# Side-chain changes in a minibinder against FlgB

The target is the flagellar basal body rod protein FlgB from Salmonella typhimurium.

Target sequence: MLDRLDAALRFQQEALNLRAQRQEILAANIANADTPGYQARDIDFASELKKVMVRGREETGGVALTLTSSHHIPAQAVSSPAVDLLYRVPDQPSLDGNTVDMDRERTQFADNSLKYQMGLTVLGSQLKGMMNVLQGGN

Starting minibinder sequence: DNINIPAMSKAERKAQVKVYKKEMKALFKFDEKSIKAIKKAVKKGKKAKKAGDRKQIKAVMAELVRIQRGGPKSFVRTIKVFLLMVRLKA

In silico complex, binder last:
């Protein structure tokens, strides 16, 4: 029972952790919107979460970074276990090589913030429900 | 936690469950506080975006990163405490 309870709760905890890590990456992109040559990065949340589910508790907390690029360079997937590279091609190439699209990054940041809040709410509600069952309603 | 559950009396187990129940309530309160802080920060960000206040938008984003960084650590402890309570009541 304990091992199965731990495994069931671990998935939701890892999803929350990935949301927090992604938020830092998105914030770094936005902080570097004016940095010449900076390439916007992201993670593939669904892919990284599936990796955590397959590997179980052996995840070290590392997250594959997805790079994007400018100047009509097509997106190219790197087939390695730890890294998915996404190349961003903006509608108008930046002369300084920066691939940050500020409106896109802010939208993704806001979306990720809401999904973090929902994950925290769901996980908290599940633990409260389990506590009520454990204590016979308190 | 370094407790020897098989060696504990029924009274000792009941007392320890009460201690962990208080800790669980504090952890839930921390999480609720984080949810409220995130809601407030999102509202501030929407207001700052509408006003074109770029400095406030950056401040709100830094605040959200800071709040969200603490959540996973809280849930590691919450899961551990919950599982210990399950063992104490077994």
């Amino acid at each position: 029972m304990l091992d199965r309870l731990d495994a069931a709760l671990r998935f939701q905890q890892e999803a929350l952790n990935l949301r927090a890590q992604r938020q830092e990456i998105l914030a770094a992109n936005i902080a570097n919107a004016d940095t010449p040559g900076y390439q916007a990065r992201d993670i593939d949340f669904a892919s990284e979460l599936k990796k955590v589910m397959v590997r179980g508790r052996e995840e070290t907390g590392g997250v594959a970074l997805t790079l994007t690029s400018s100047h009509h360079i097509p997106a190219q997937a790197v087939s390695s276990p730890a890294v998915d590279l996404l190349y961003r091609v903006p509608d108008q190439p930046s002369l300084d090589g920066n691939t940050v699209d500020m409106d896109r990054e802010r939208t993704q940041f806001a979306d990720n913030s809401l999904k973090y809040q929902m994950g925290l709410t769901v996980l908290g509600s599940q633990l409260k429900g389990m506590m009520n069952v454990l204590q016979g309603g308190n | 936690d370094n407790i020897n559950i098989p060696a504990m009396s029924k009274a000792e187990r009941k007392a320890q469950v009460k201690v962990y129940k208080k800790e669980m309530k504090a952890l839930f309160k921390f999480d609720e506080k984080s949810i409220k802080a995130i809601k407030k920060a999102v509202k501030k960000g929407k207001k700052a975006k509408k006003a074109g206040d770029r400095k406030q938008i950056k401040a709100v984003m830094a605040e959200l990163v800071r709040i969200q960084r603490g959540g996973p650590k809280s849930f590691v402890r919450t899961i551990k405490v919950f599982l210990l309570m399950v063992r104490l009541k077994a």

Every structure and binding outcome here is computed rather than measured.

## 1. M61V

With M61V, in the binder's second helix, the design is expected to be a much stronger binder than the start. Methionine rests against FlgB's I30 and F109, and valine keeps both while adding A27. Its short, branched side chain probably fits this hydrophobic patch more snugly. Binder R54 also escapes the like charge of target R106, which may help. This variant becomes the working design.

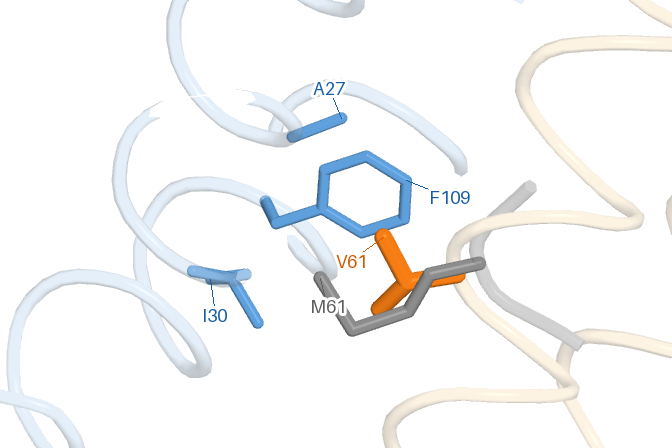
M61V, with the old side chain in gray, the new one in orange and target residues A27, I30 and F109 in blue. Dashes in these pictures mark polar contacts in a single prediction; the text follows the consensus of the predictions, so the two can differ.

## 2. D31I

D31I, in the first helix, is expected to give a stronger binder. Aspartate only grazes target L120, whereas isoleucine settles against it. The likely benefit is that a hydrocarbon side chain can cover a leucine without the cost of drawing a charge out of water. The change is kept.

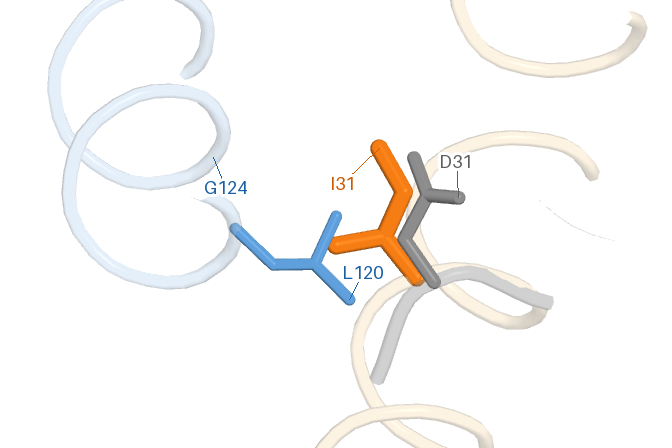
D31I beside target residues L120 and G124.

## 3. M85I

Predicted binding stays about the same with M85I. Near the end of the second helix, either side chain lies against FlgB's M131 and L134, suggesting that this nonpolar surface accepts both straight and branched shapes. The working design retains M85.

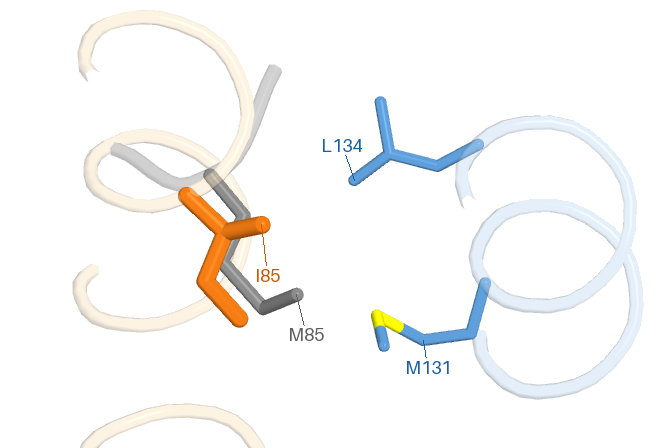
M85I with target residues M131 and L134.

## 4. V76Y and F82M

A variant carrying V76Y and F82M, both in the second helix, is expected to bind much like the working design. Tyrosine preserves valine's contact with target Q13 and adds hydrogen bonds to Q13 and the G61 backbone. Methionine holds FlgB's L127, M130 and M131 but lets go of L5 and L9. The effects may cancel or may both be small, and neither change is kept.

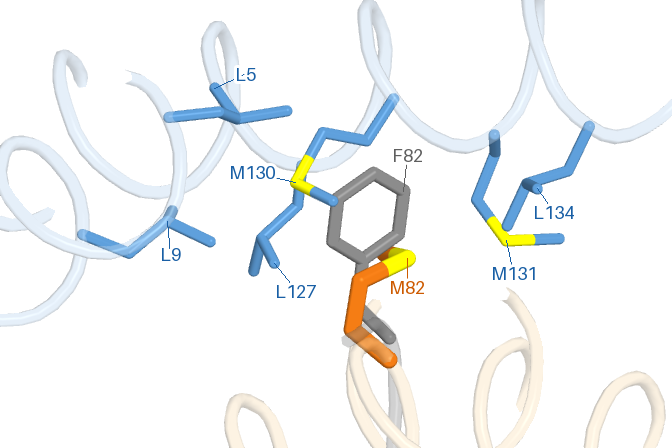
F82M among target residues L5, L9, L127, M130, M131 and L134.

## 5. I38S and F75L

Together, I38S and F75L are expected to make a slightly stronger binder. In the first helix, serine still touches target Q117 but gives up Y116. In the second, leucine also gives up Y116 while keeping FlgB's L16, L120 and L123, a cluster that apparently needs no aromatic partner. Elsewhere, binder K58 gains a salt bridge to target D34, and binder Q68 a hydrogen bond to target S113. Neither change can be credited alone, and both are carried forward.

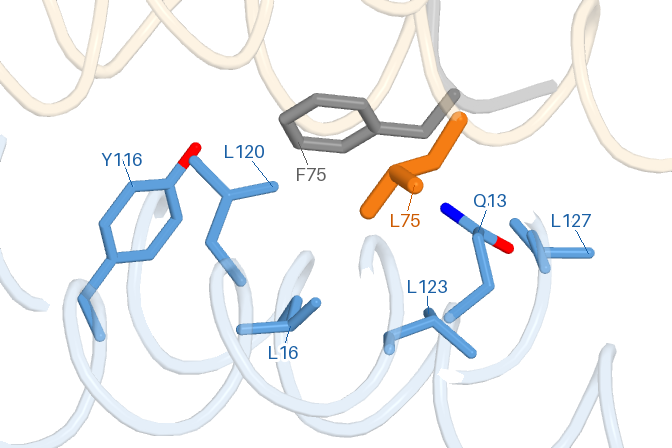
F75L with nearby target residues, including L16, Y116, L120 and L123.

## 6. Q68L

The Q68L variant is expected to be a weaker binder. Glutamine, midway along the second helix, forms hydrogen bonds with FlgB's Q23 and S113. Leucine preserves the contacts with target Y116 but has no side-chain donor or acceptor, so it probably suits these polar surroundings less well. Q68 stays.

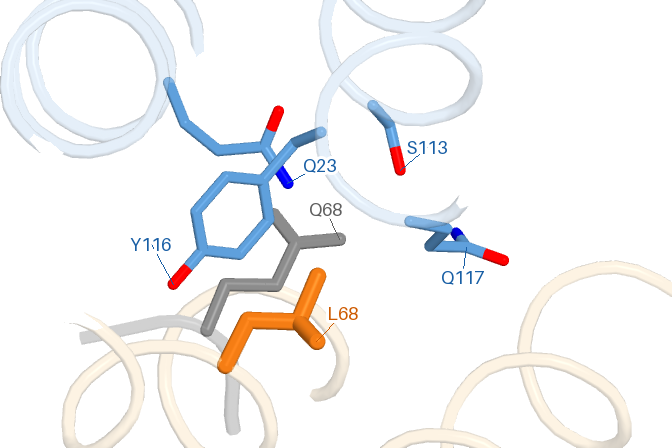
Q68L amid target residues Q23, S113, Y116 and Q117.

## 7. I35Y and V76T

Pairing I35Y with V76T leaves expected binding essentially level. In the first helix, tyrosine trades isoleucine's contacts with target L120 and T121 for packing and a backbone hydrogen bond with Q117. Threonine, similar to valine in shape, replaces packing against target Q13 with a hydrogen bond. These exchanges bring no evident net benefit, and the working design is unchanged.

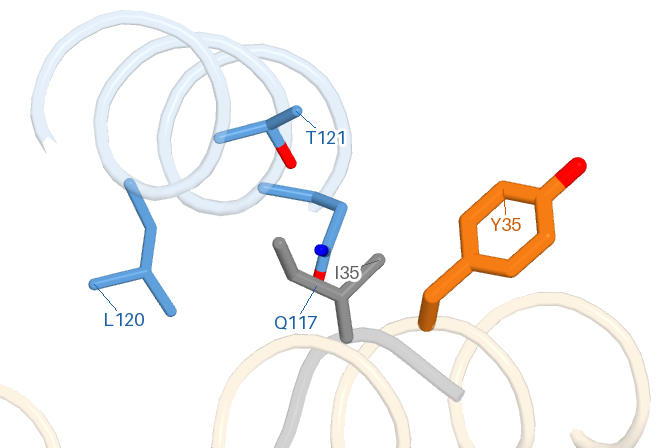
I35Y near target residues Q117, L120 and T121.

## 8. I35S and R54T

I35S with R54T is expected to yield a comparable binder. Serine leaves FlgB's L120 and T121 and forms hydrogen bonds with Q117. Early in the second helix, threonine loses arginine's salt bridge to target D34 and only brushes M102. Either the lost contacts matter little or the new ones compensate. Both changes are set aside.

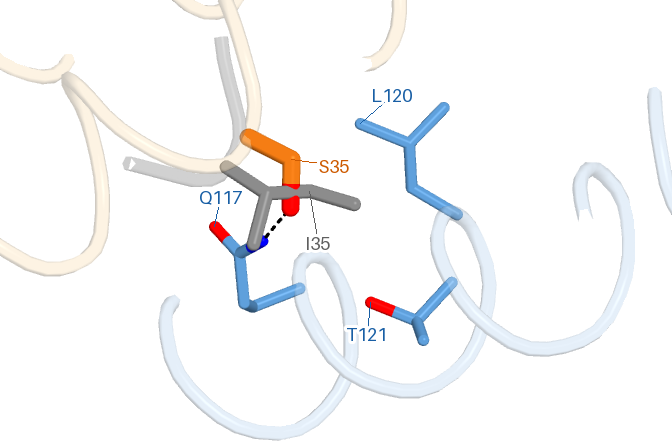
I35S alongside target residues Q117, L120 and T121.

## 9. R69H and L83H

A weaker binder is expected from R69H and L83H, both in the second helix. Arginine forms a salt bridge with target E24, which the shorter, mostly neutral histidine scarcely reaches. At position 83, histidine gains a hydrogen bond to target D6 but loses leucine's hydrophobic contact with L5. Either loss could be responsible, and the working design keeps R69 and L83.

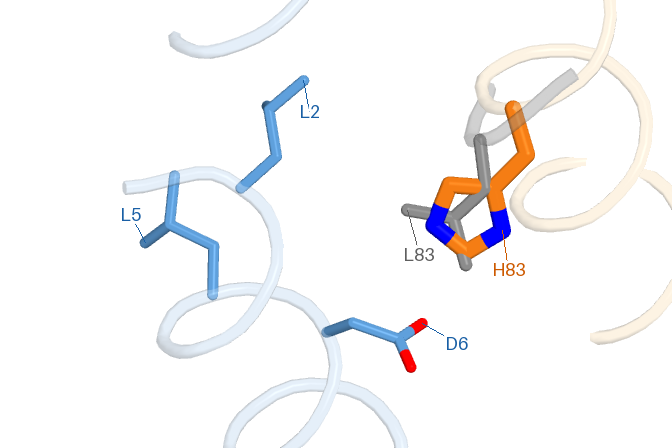
L83H with target residues L2, L5 and D6.

## 10. E32D and P72H

With E32D and P72H, the design is expected to be a stronger binder. Aspartate preserves the first helix's salt bridge to target K128. In the second helix, histidine keeps proline's contacts with FlgB's N17, A20 and Y116, adds L16, and forms hydrogen bonds to N17 and Y116. Removing a proline may also steady the helix. Binder Q68 meanwhile loses its hydrogen bonds to target S113 and Y116. The contacts point to P72H as the likelier contributor, but no variant separates the two changes. Both enter the working design.

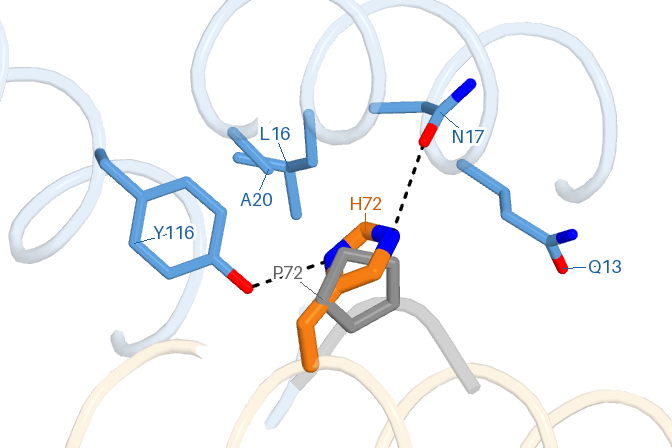
P72H among target residues Q13, L16, N17, A20 and Y116.

## 11. S38H and I79Y

S38H and I79Y together make little difference to predicted binding. Histidine reaches further than serine, meeting target Q117 and forming a hydrogen bond with S113. In the second helix, tyrosine keeps FlgB's L9 and Q13, loses L127 and gains hydrogen bonds to D6. Such bonds may do little more than replace those made with water. Neither change is adopted.

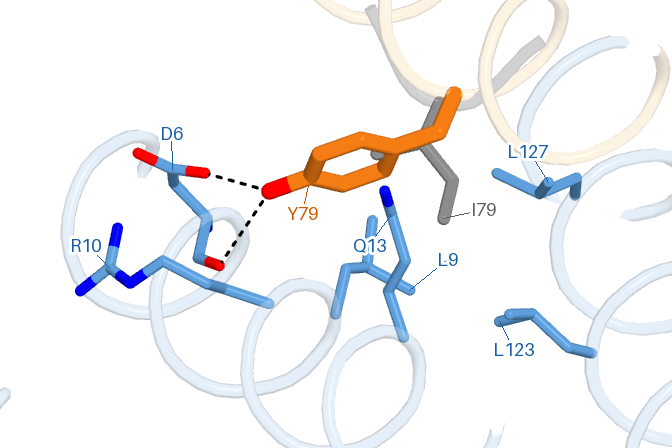
I79Y with surrounding target residues, including D6, L9, Q13 and L127.

## 12. L75A

The L75A variant is expected to bind about as well as the working design. Alanine loses target L16 and has only marginal contact with L120 and L123. Binder I79 now meets target L123, and binder T78 meets target L127, so neighbors may make up for the missing bulk. L75 is retained.

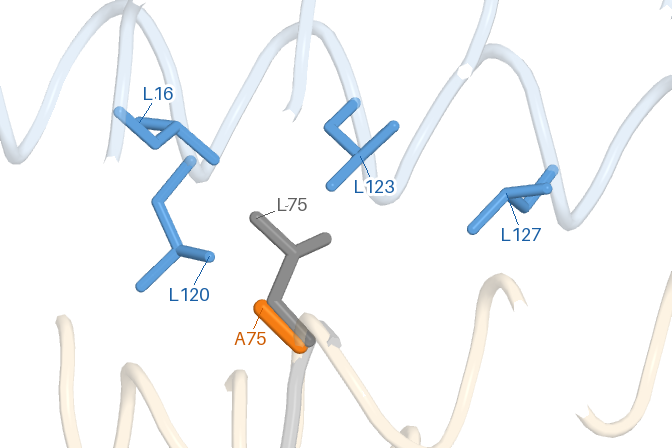
L75A facing target residues L16, L120, L123 and L127.

## 13. K49V and T78G

Expected binding holds steady with K49V and T78G. Late in the first helix, valine lies against target R106 as lysine does, with no apparent reward for removing a positive charge. In the second helix, threonine and glycine alike hardly reach target L127, so there is probably little contact to lose. The pair is not carried forward.

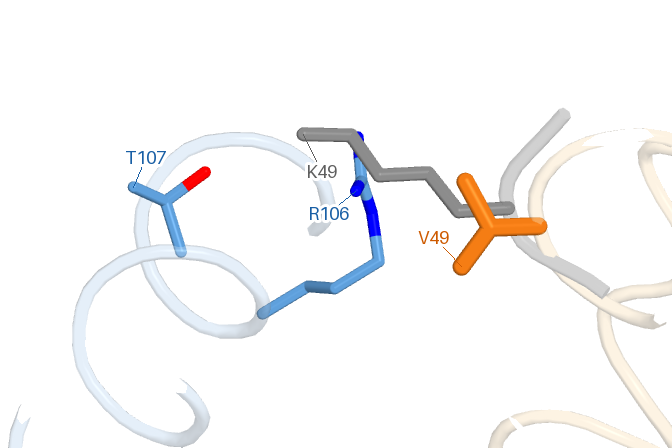
K49V beside target residues R106 and T107.

## 14. F82L and L83Y

Combining F82L and L83Y is expected to give neither a stronger nor a weaker binder. Leucine at 82 keeps FlgB's M130 and M131 and picks up L5, but loses L9, L127 and L134. Tyrosine at 83 also loses target L9, while extending to L2, G62 and V63 and forming a hydrogen bond with D6. Moving the aromatic ring seems merely to redistribute contact, and the working design stands.

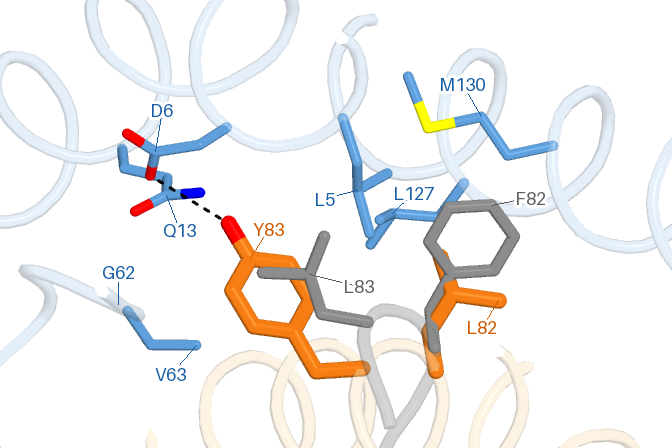
F82L and L83Y with target residues including L5, D6, G62, V63, L127 and M130.

## 15. F82V

On its own, F82V leaves predicted binding roughly where it was. Valine retains target L127 and M130 but falls short of L9, M131 and L134. The contacts do not clearly explain why so much packing is dispensable, although binder T78 and K89 gain some. F82 remains.

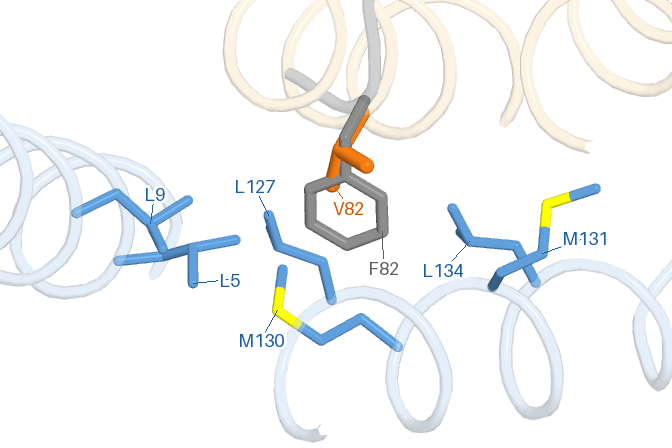
F82V among target residues L5, L9, L127, M130, M131 and L134.

## 16. G45Q and V61M

The variant with G45Q and V61M is expected to be a weaker binder. In the first helix, glycine's backbone forms a hydrogen bond with target R106, whereas glutamine only skims R106 and F109. Methionine keeps FlgB's I30 and F109 but exchanges A27 for R106. The result agrees with the preference for valine in the first variant, though G45Q may share the cost. Neither change is kept.

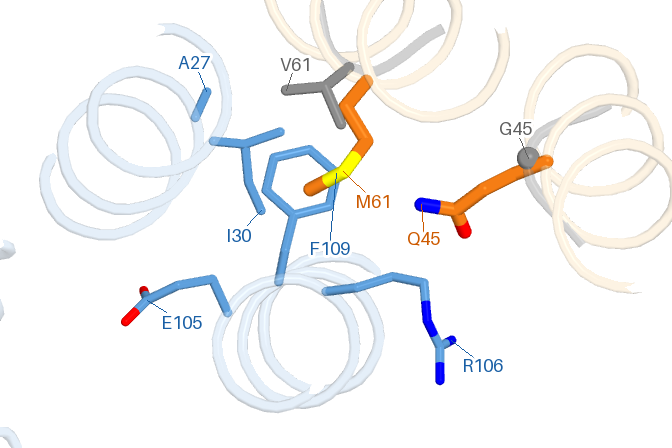
V61M and G45Q with target residues A27, I30, E105, R106 and F109.

## 17. I79M

I79M is expected to produce a binder of similar strength. Methionine preserves isoleucine's contacts with FlgB's L9, Q13 and L127 and adds L123. The two hydrophobic side chains appear interchangeable here, and I79 stays.

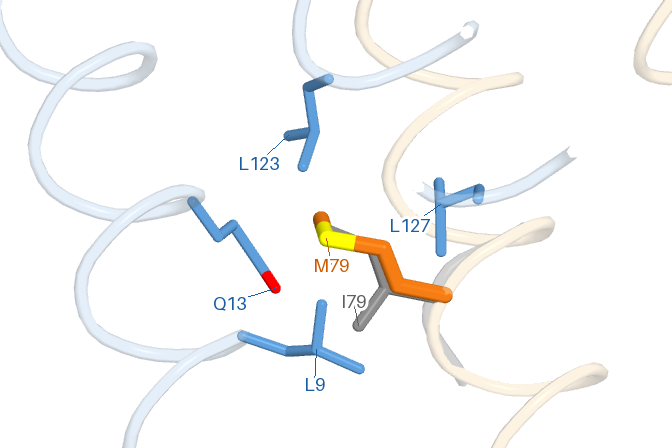
I79M near target residues L9, Q13, L123 and L127.

## The final design

The best design overall is variant 10, which carries D31I, E32D, I38S, M61V, P72H and F75L. It is expected to be a much stronger binder than the start, and its interface is predicted with confidence.

Final sequence: DNINIPAMSKAERKAQVKVYKKEMKALFKFIDKSIKASKKAVKKGKKAKKAGDRKQIKAVVAELVRIQRGGHKSLVRTIKVFLLMVRLKA

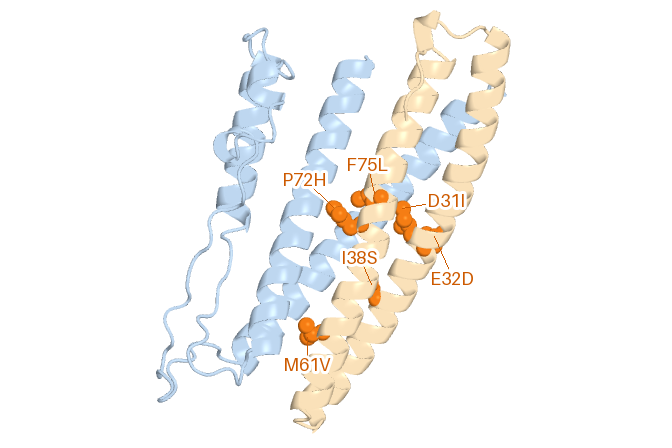
The final complex, with FlgB in pale blue, the binder in pale orange and the side chains that differ from the start as orange spheres.

## What FlgB wants from a binder

The predictions most clearly favor branched hydrophobic side chains at two binder positions: a compact valine at 61, against target A27, I30 and F109, and isoleucine at 31, against target L120. Along the middle of the second helix they favor polar residues, with glutamine at 68 near target Q23. Paired changes also support arginine at 69, opposite target E24, and histidine at 72, between target N17 and Y116. An acidic residue at 32 maintains the salt bridge to target K128.

Binder positions 75, 79, 82 and 85 cover FlgB's leucine- and methionine-rich surface and accept varied nonpolar side chains, including much smaller ones at 75 and 82. Variants that add hydrogen bonds at 35, 38, 76 or 79 show no predicted gain.

The predictions argue against methionine at 61, aspartate at 31 and leucine at 68. They also disfavor histidines at 69 and 83 together and, less certainly, glutamine in place of the binder's G45.